A proline, set between an arginine and an aspartate, sat in a loop of the target, a bacterial TGS domain-containing protein. Its ring offered a small nonpolar surface in charged surroundings, and the starting design, a 119-residue nanobody (VHH), lay against it. All structures and outcomes here were computed rather than measured, so every effect on binding is a prediction.

Target sequence: MTAVSPATGEGLEEVRKNLFRLLNVVRVYSKAPGKKPDLAEPFTLRRGSTVMDMAQAVHKDFAQNLKYARIWRPDKFQGQMANREQALEDGDIIELHM

Starting nanobody: EVQLVESGGGLVQPGGSLRLSCAASGFTISDYYMSWVRQAPGKGLEWVSYIRYDDGYTNYADSVKGRFTISRDNSKNTLYLQMNSLRAEDTASYYCARYDMSELGYTVWGQGTLVTVSS

Predicted starting complex, target first:
Amino acid sequence: MTAVSPATGEGLEEVRKNLFRLLNVVRVYSKAPGKKPDLAEPFTLRRGSTVMDMAQAVHKDFAQNLKYARIWRPDKFQGQMANREQALEDGDIIELHM
Amino acid sequence: EVQLVESGGGLVQPGGSLRLSCAASGFTISDYYMSWVRQAPGKGLEWVSYIRYDDGYTNYADSVKGRFTISRDNSKNTLYLQMNSLRAEDTASYYCARYDMSELGYTVWGQGTLVTVSS
């Protein structure tokens, strides 16, 4: 575990990163159509969670009415359409379409 | 002023190795997704690898997986690409780029460094 200094706050960010790894979770961010992503309000999901799992975390009505999603990742998802079974990765930005 | 400056490119034989560097200024490299992107002569851009700002998680294009290694040295604010087992098809200009999540894309680019793999 990373050492944390109460006097300076050094190491707190490293502790948060280590906790995410230990909890086997990912953080994903929502984006409304036509709006910038909401980076202040991440959704925390279990690693292996899908677009459908995020939709359920947002609201059950979204999960029931979801048509498709768009995903942004640094590698290959530049707003590409993804189906409800698409696995999510930490840092994904997701636009849900009903 | 935000800048990225690549170096380390050159001529190398197939099977050889090179290490590229990307010195960043005007921002802290560990706060962003940082990527290597390459462009072969007459071709479009091909994403090669990224390193995540958070915990340094890395990912690679299938074409380079197992041969290339992305890394960073936060004390020098520098991104690296170690390229091993080079092939002719790796010939390209290599760019480092900063991914900006709020803009949903790469907003800062270096000038590129040329890697030529030829016998």

Numbering runs sequentially along each chain, with no antibody scheme applied. The target's proline, P74, was met by binder Y33 (CDR1), Y50 (CDR2), Y99 and Y106 (both CDR3), while framework W47 rested on target D75. CDR3 residues M101 and L104 covered a patch around target I93. Salt bridges joined binder R52 to target D90 and binder E103 to target K36. Each mutant was made from the best design so far and compared with it, and all substitutions were in the binder.

Y53H in CDR2 with S102D in CDR3 left predicted binding about the same. Y53 had only grazed target Y29, and histidine found no lasting contact. Aspartate, like serine, stayed at the fringe of target K36, P37 and L39, forming no salt bridge with the lysine. The binder shifted on the target, and the starting design was retained.

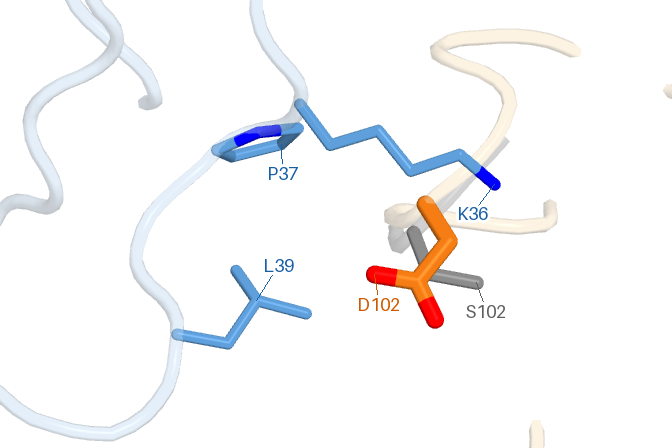
Binder S102D beside target K36, P37 and L39, with the old side chain in gray, the new one in orange and the target's residues in blue. Each close-up shows one of several predicted models, with close polar atoms joined by dashes; the text goes by what most predictions agree on, which may be fewer bonds.

Y53Q with Y106V made little difference in silico, and neither was kept. Glutamine lost the faint touch on target Y29. Valine gave up both Y106's contact with target P74 and its hydrogen bond to that residue's backbone. The contacts did not explain why this loss cost so little.

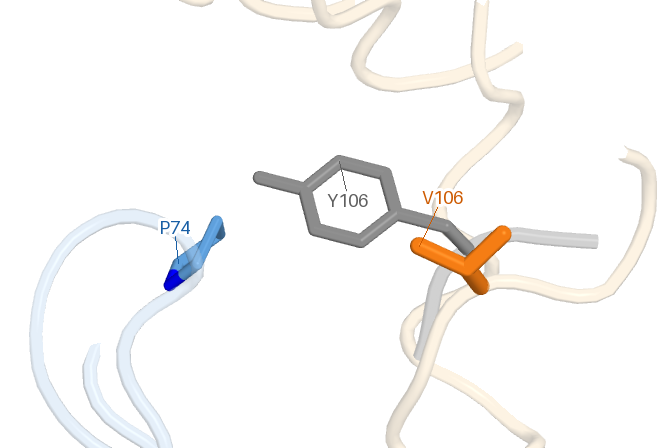
Binder Y106V with target P74.

A mutant combining Y33F, Y50I and Y99M was far less likely to bind, by the model. Each original tyrosine had lain against target P74, and without them the binder could not be placed reliably. Aromatic rings stack well on proline, so thinning this cluster may have been the cause, though no single substitution could be blamed.

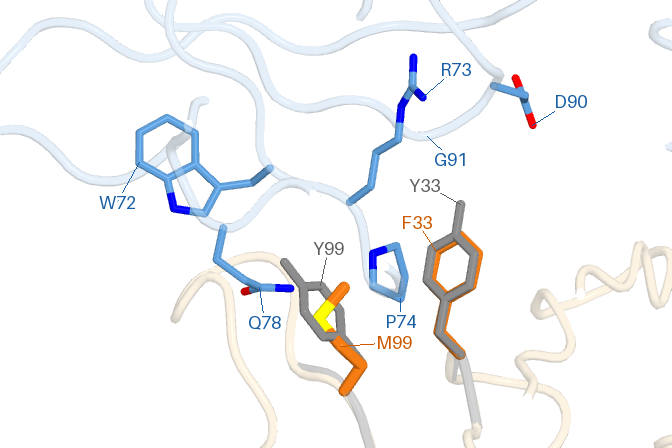
Binder Y99M and Y33F, laid onto the earlier design's pose, with target W72, R73, P74, Q78, D90 and G91.

With R52Y in CDR2 and Y99W in CDR3, the modelled interface improved. Y52 gave up arginine's salt bridge to target D90 but still rested against that residue, and it hydrogen-bonded to target R27. Where Y99 had met only P74, tryptophan also reached target W72, R73 and Q78. Its broader ring plausibly covered more of the loop, although the credit belonged to the pair. This became the best design so far.

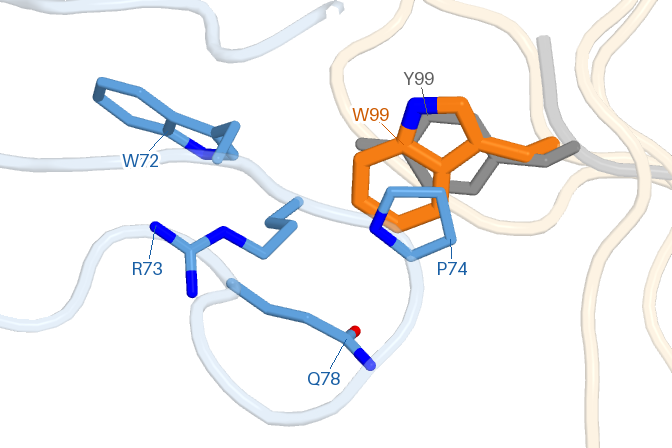
Binder Y99W with target W72, R73, P74 and Q78.

L104F, in CDR3, weakened predicted binding. Leucine had fitted among target K31, P37, W72 and I93; phenylalanine kept the others but lost I93. A rigid, flat ring probably could not settle into this spot as a branched side chain could.

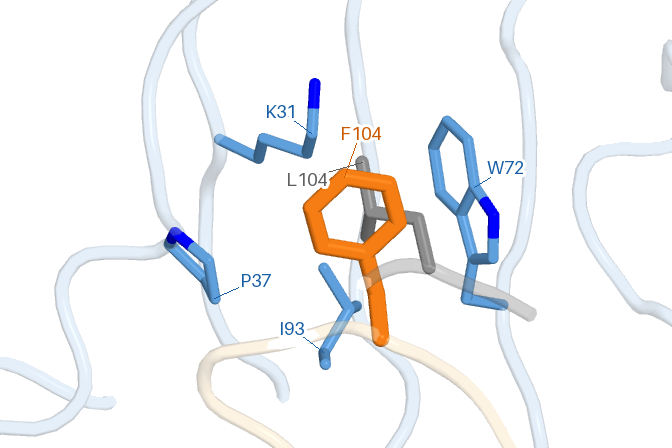
Binder L104F with target K31, P37, W72 and I93.

The mutant carrying D55F in CDR2 and L104T underperformed in silico. D55 had lightly brushed target F20 and R27, whereas phenylalanine only skimmed N18, gaining little burial for a large nonpolar group. Threonine preserved leucine's contacts and added a backbone hydrogen bond to target W72. The contacts gave no clear reason for the decline, and the two effects could not be separated.

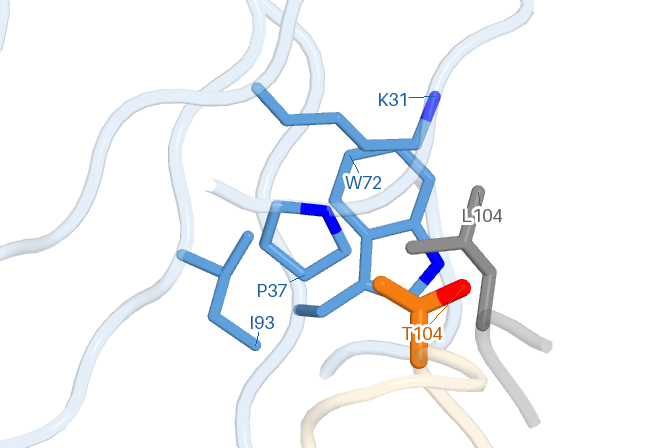
Binder L104T with target K31, P37, W72 and I93.

For Y57F in CDR2 together with L104R, the predicted effect was negative. Neither ring at 57 held a lasting contact. Arginine retained leucine's neighbours but brought a positive charge close to target K31, a likely source of repulsion. A salt bridge appeared between binder D55 and target R21, yet the mutant was still set aside.

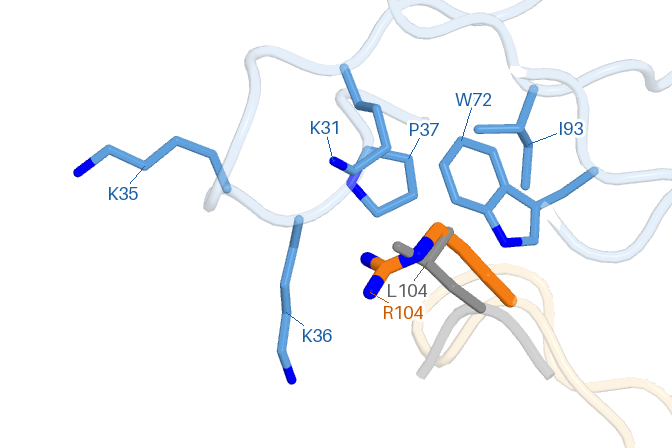
Binder L104R with target K31, K35, K36, P37, W72 and I93.

Y33R with E103D made the modelled interface deteriorate sharply. In the best design so far, Y33 lay against target P74 and hydrogen-bonded to the backbone of D90, while E103 paired with target K36. The mutant had no dependable placement on the target. Losing the ring, shortening the acid's reach, or both could have been responsible.

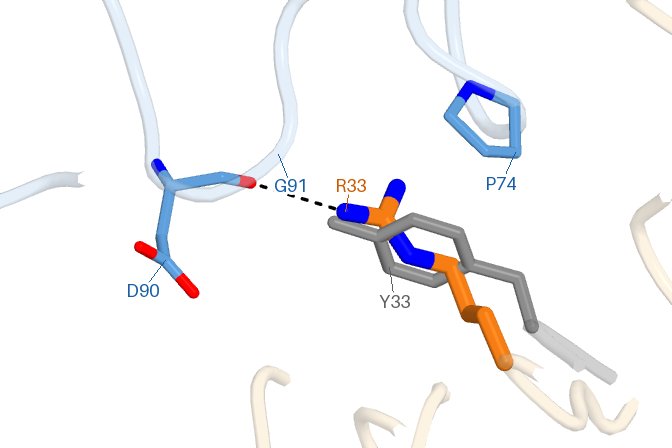
Binder Y33R with target P74, D90 and G91.

Predicted binding was weaker for Y50L with Y106V. Leucine stayed on target P74 and added D75, but valine again lost the proline and its backbone hydrogen bond. The binder moved: its W99 left target R73 and Q78, its Y33 lost the bond to D90, and its D55 came near the like-charged D90. Binder N59 gained a hydrogen bond to target D75. Since Y106V had been tolerated earlier, Y50L or the combination may have unsettled the fit.

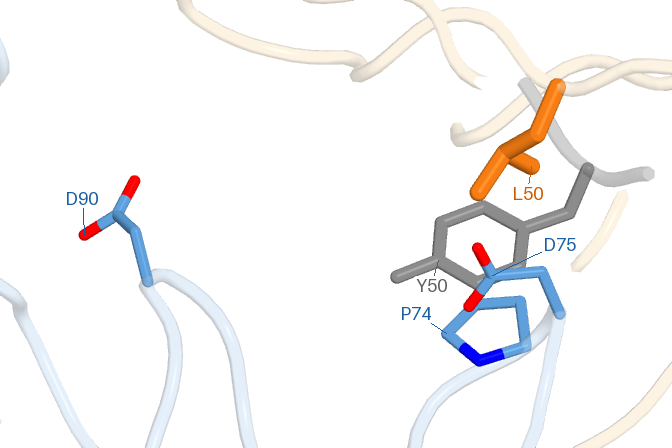
Binder Y50L with target P74, D75 and D90.

Y57F alone had essentially no predicted effect and was not adopted at this point. Tyrosine had made no consistent contact, and phenylalanine merely brushed target R21, so the hydroxyl seemed dispensable. This also pointed to L104R as the likelier cause of the decline when those two were paired.

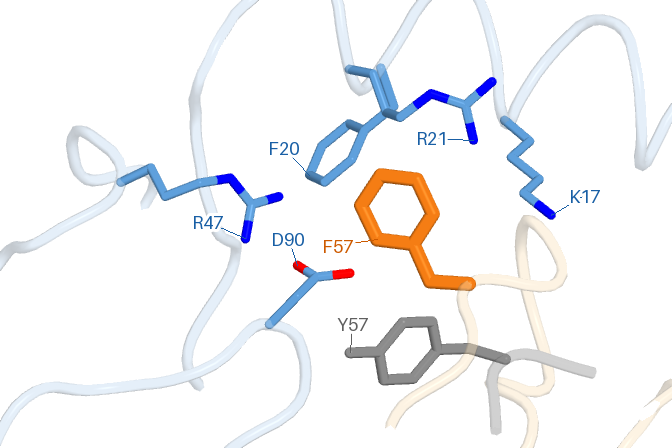
Binder Y57F with target K17, F20, R21, R47 and D90.

Combined, Y57F, S102A and L104T outperformed the best design so far in silico, and all were carried forward. F57 had no regular partner, and alanine remained, like serine, at the edge of target K36, P37 and L39. Threonine kept P37, W72 and I93 while losing K31. Smaller side chains may have let CDR3 sit more comfortably, but the contacts did not account for the gain. The result did suggest that D55F had contributed to the earlier decline with L104T.

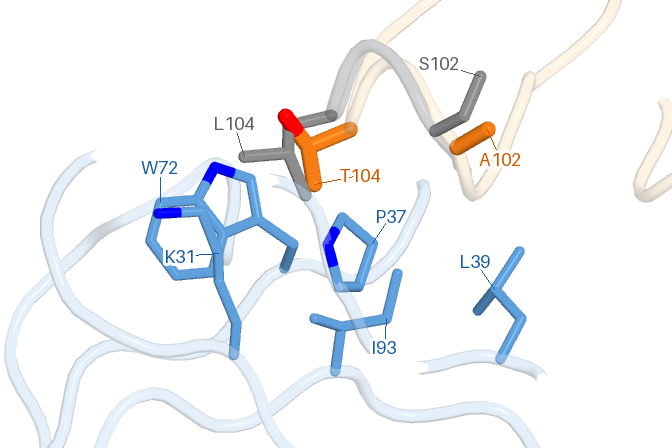
Binder L104T and S102A with target K31, P37, L39, W72 and I93.

Y33W, Y52F and T104L together were less likely to bind, by the model. Tryptophan kept target P74 and reached G91 but lacked Y33's hydrogen bond to the D90 backbone. Y52 had by now been hydrogen-bonding to D90 too, which phenylalanine could not do, though it touched D90 and G91. Leucine regained target K31, while binder M101 lost G91. The missing hydroxyls were a plausible cause, but they were not tested in isolation.

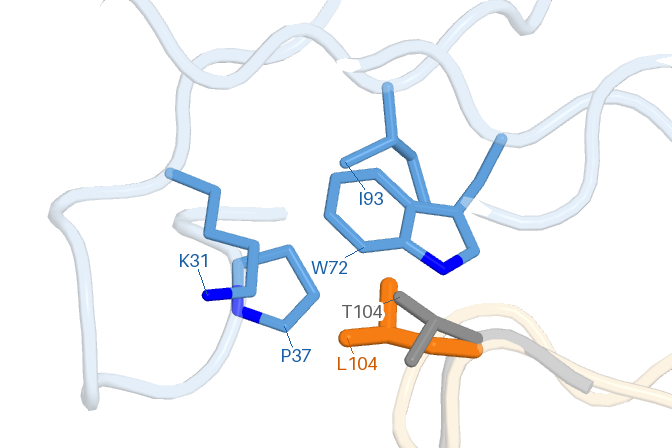
Binder T104L with target K31, P37, W72 and I93.

Y53P, in CDR2, strengthened predicted binding and gave a new best design so far. Tyrosine had only skirted target R27 and Y29, and proline made no lasting contact. Nearby, binder Y52 switched its hydrogen bond to the backbone of target D90, and binder Y33 lost its own bond there. Histidine and glutamine had brought no gain in their paired mutants, so the benefit perhaps came from proline constraining the loop rather than simply from removing tyrosine.

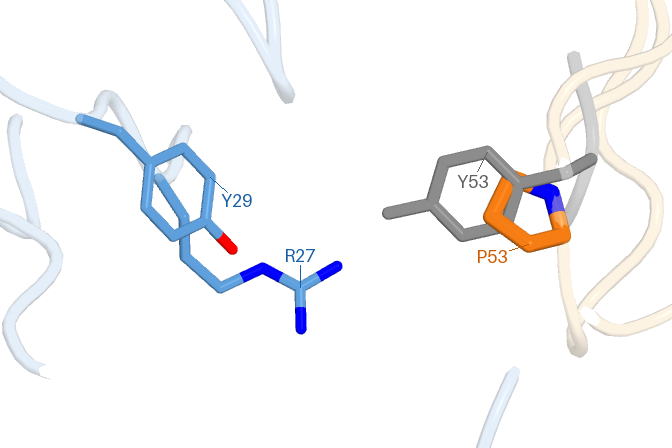
Binder Y53P with target R27 and Y29.

The modelled interface deteriorated with Y52H and T104M. Y52 had lain against target R21 and D90 and bonded to the D90 backbone; the smaller histidine offered only a hydrogen bond to D90. Methionine met the same target residues as threonine, which now included K31 again. Binder Y33 recovered its bond to the D90 backbone and framework L45 touched target F77, evidently without compensating.

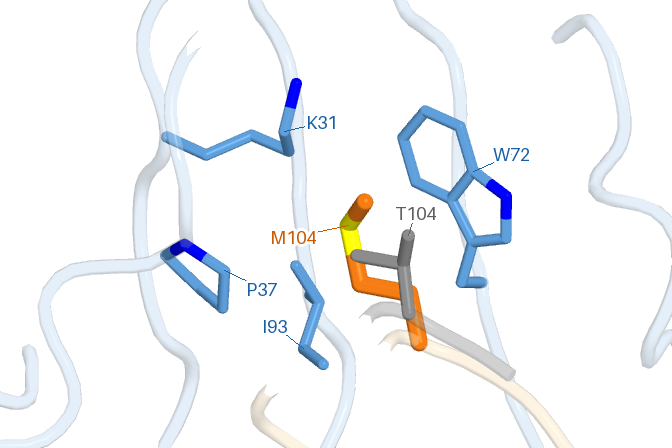
Binder T104M with target K31, P37, W72 and I93.

Y52G, D55N and A102L had a strongly negative predicted effect. Glycine abandoned Y52's contacts with target R21 and D90. Neutral asparagine lost the salt bridge that D55 now made with R21 and only grazed target L22 and R27. Binder F57 also left R21, and T104 left K31. Leucine pressed on target K36 and L39, which alanine had scarcely reached, and binder Y33 gained hydrogen bonds to D90 and G91. Releasing R21 probably mattered, although crowding at 102 could not be excluded.

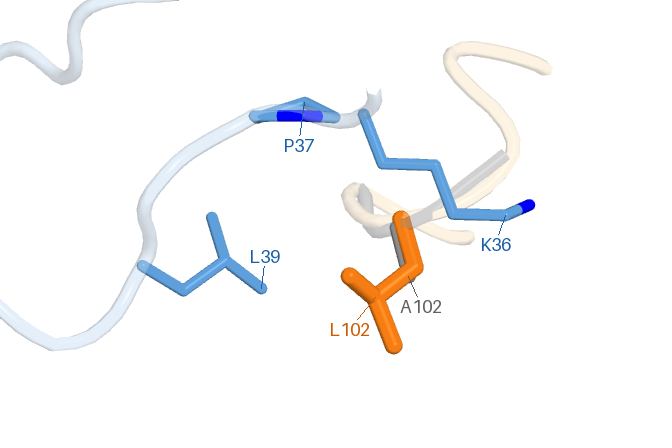
Binder A102L with target K36, P37 and L39.

On its own, M101I in CDR3 underperformed in silico. Methionine had spanned target Y29, L39, G91 and I93, and isoleucine no longer reached G91. Both are hydrophobic, so the length and flexibility of the unbranched chain seemed to be what suited this patch.

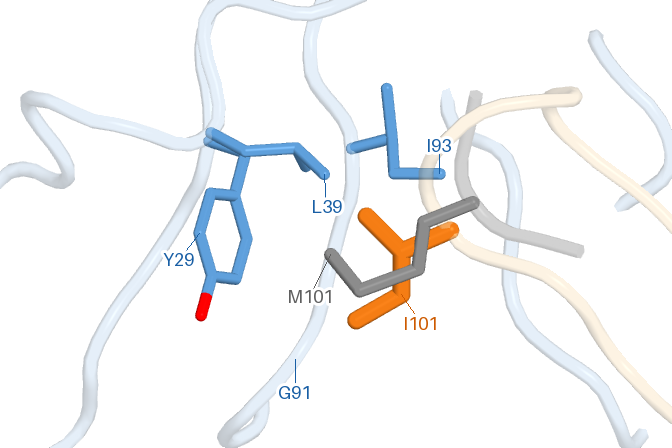
Binder M101I with target Y29, L39, G91 and I93.

F57Q with W99Y gave weaker predicted binding. F57 had rested against target R21, whereas glutamine just brushed D90, and the salt bridge from binder D55 to R21 disappeared. Tyrosine at 99 retained only target P74, surrendering W72, R73 and Q78. This mirrored the earlier gain with tryptophan, though again a second substitution shared the result.

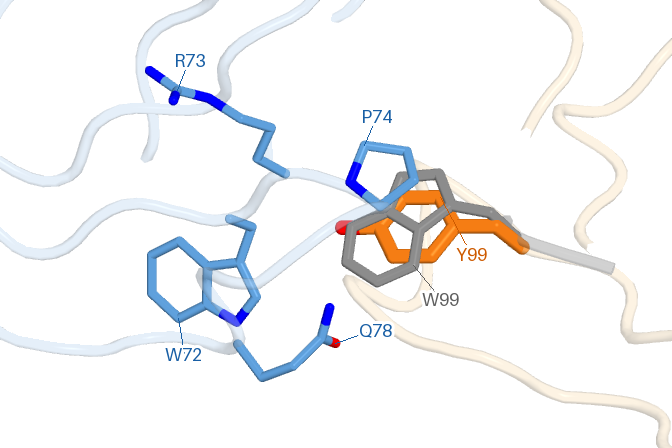
Binder W99Y with target W72, R73, P74 and Q78.

By the model, F57Y with T104M was less likely to bind. Either ring at 57 lay against target R21, and either side chain at 104 met target K31, P37, W72 and I93, so the contacts left the difference unexplained. Exchanging those rings had been neutral before, and both mutants with M104 had declined, which hinted that methionine fitted less well.

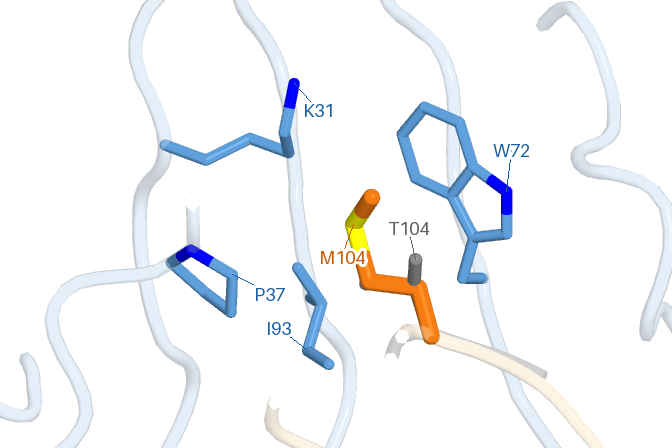
Binder T104M with target K31, P37, W72 and I93.

M101Y, A102I and E103Q, adjacent in CDR3, left predicted binding far weaker, and no trustworthy complex emerged. The substitutions put bulkier side chains where M101 had covered target Y29, L39, G91 and I93 and where A102 had bordered K36, P37 and L39. They also removed the charge that paired with K36. Crowding and the lost salt bridge were both possible causes.

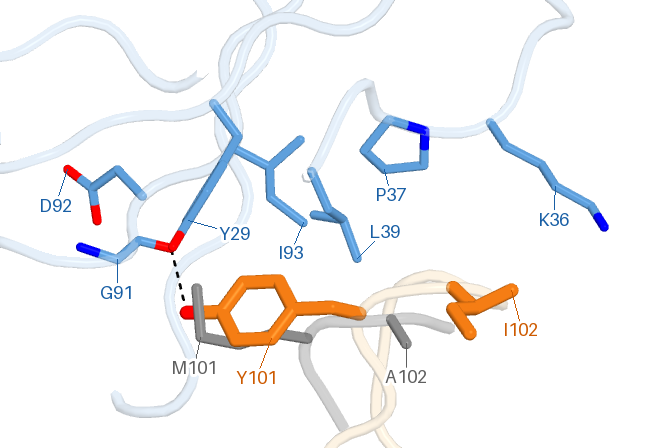
Binder M101Y and A102I with target Y29, K36, P37, L39, G91, D92 and I93.

The best design overall was the Y53P mutant, which carried R52Y, Y53P, Y57F, Y99W, S102A and L104T relative to the start. It far outperformed the starting nanobody in silico, and its interface was predicted with confidence.

Final nanobody: EVQLVESGGGLVQPGGSLRLSCAASGFTISDYYMSWVRQAPGKGLEWVSYIYPDDGFTNYADSVKGRFTISRDNSKNTLYLQMNSLRAEDTASYYCARWDMAETGYTVWGQGTLVTVSS

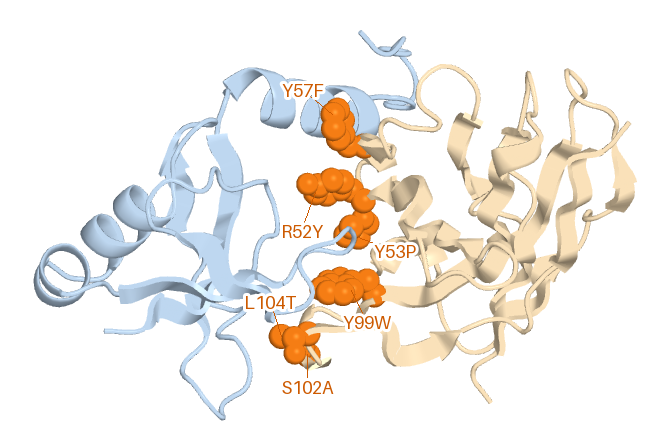
The whole final complex, with the target in pale blue, the binder in pale orange and the side chains that differ from the start as orange spheres.

Against this target, the predictions favored aromatic rings around P74: tyrosines at binder 33 and 50, and a tryptophan at 99 broad enough to reach target W72, R73 and Q78. Binder W47 and Y106 completed that surface, though Y106 was replaceable in one mutant. At the patch around target I93, they favored a flexible methionine at binder 101, a small residue at 102 and a compact one such as threonine at 104, with E103 paired to target K36. Toward target R21 and D90, they favored tyrosine at binder 52, an acid at 55 and a ring at 57, with proline at 53 apparently shaping the loop. Many of these preferences rested on combined substitutions. The changes to avoid, by the same predictions, were a large side chain at 104, especially a positive one near target K31, a branched replacement for M101, and combinations that stripped the rings from P74, released R21 or altered E103 along with other interface residues.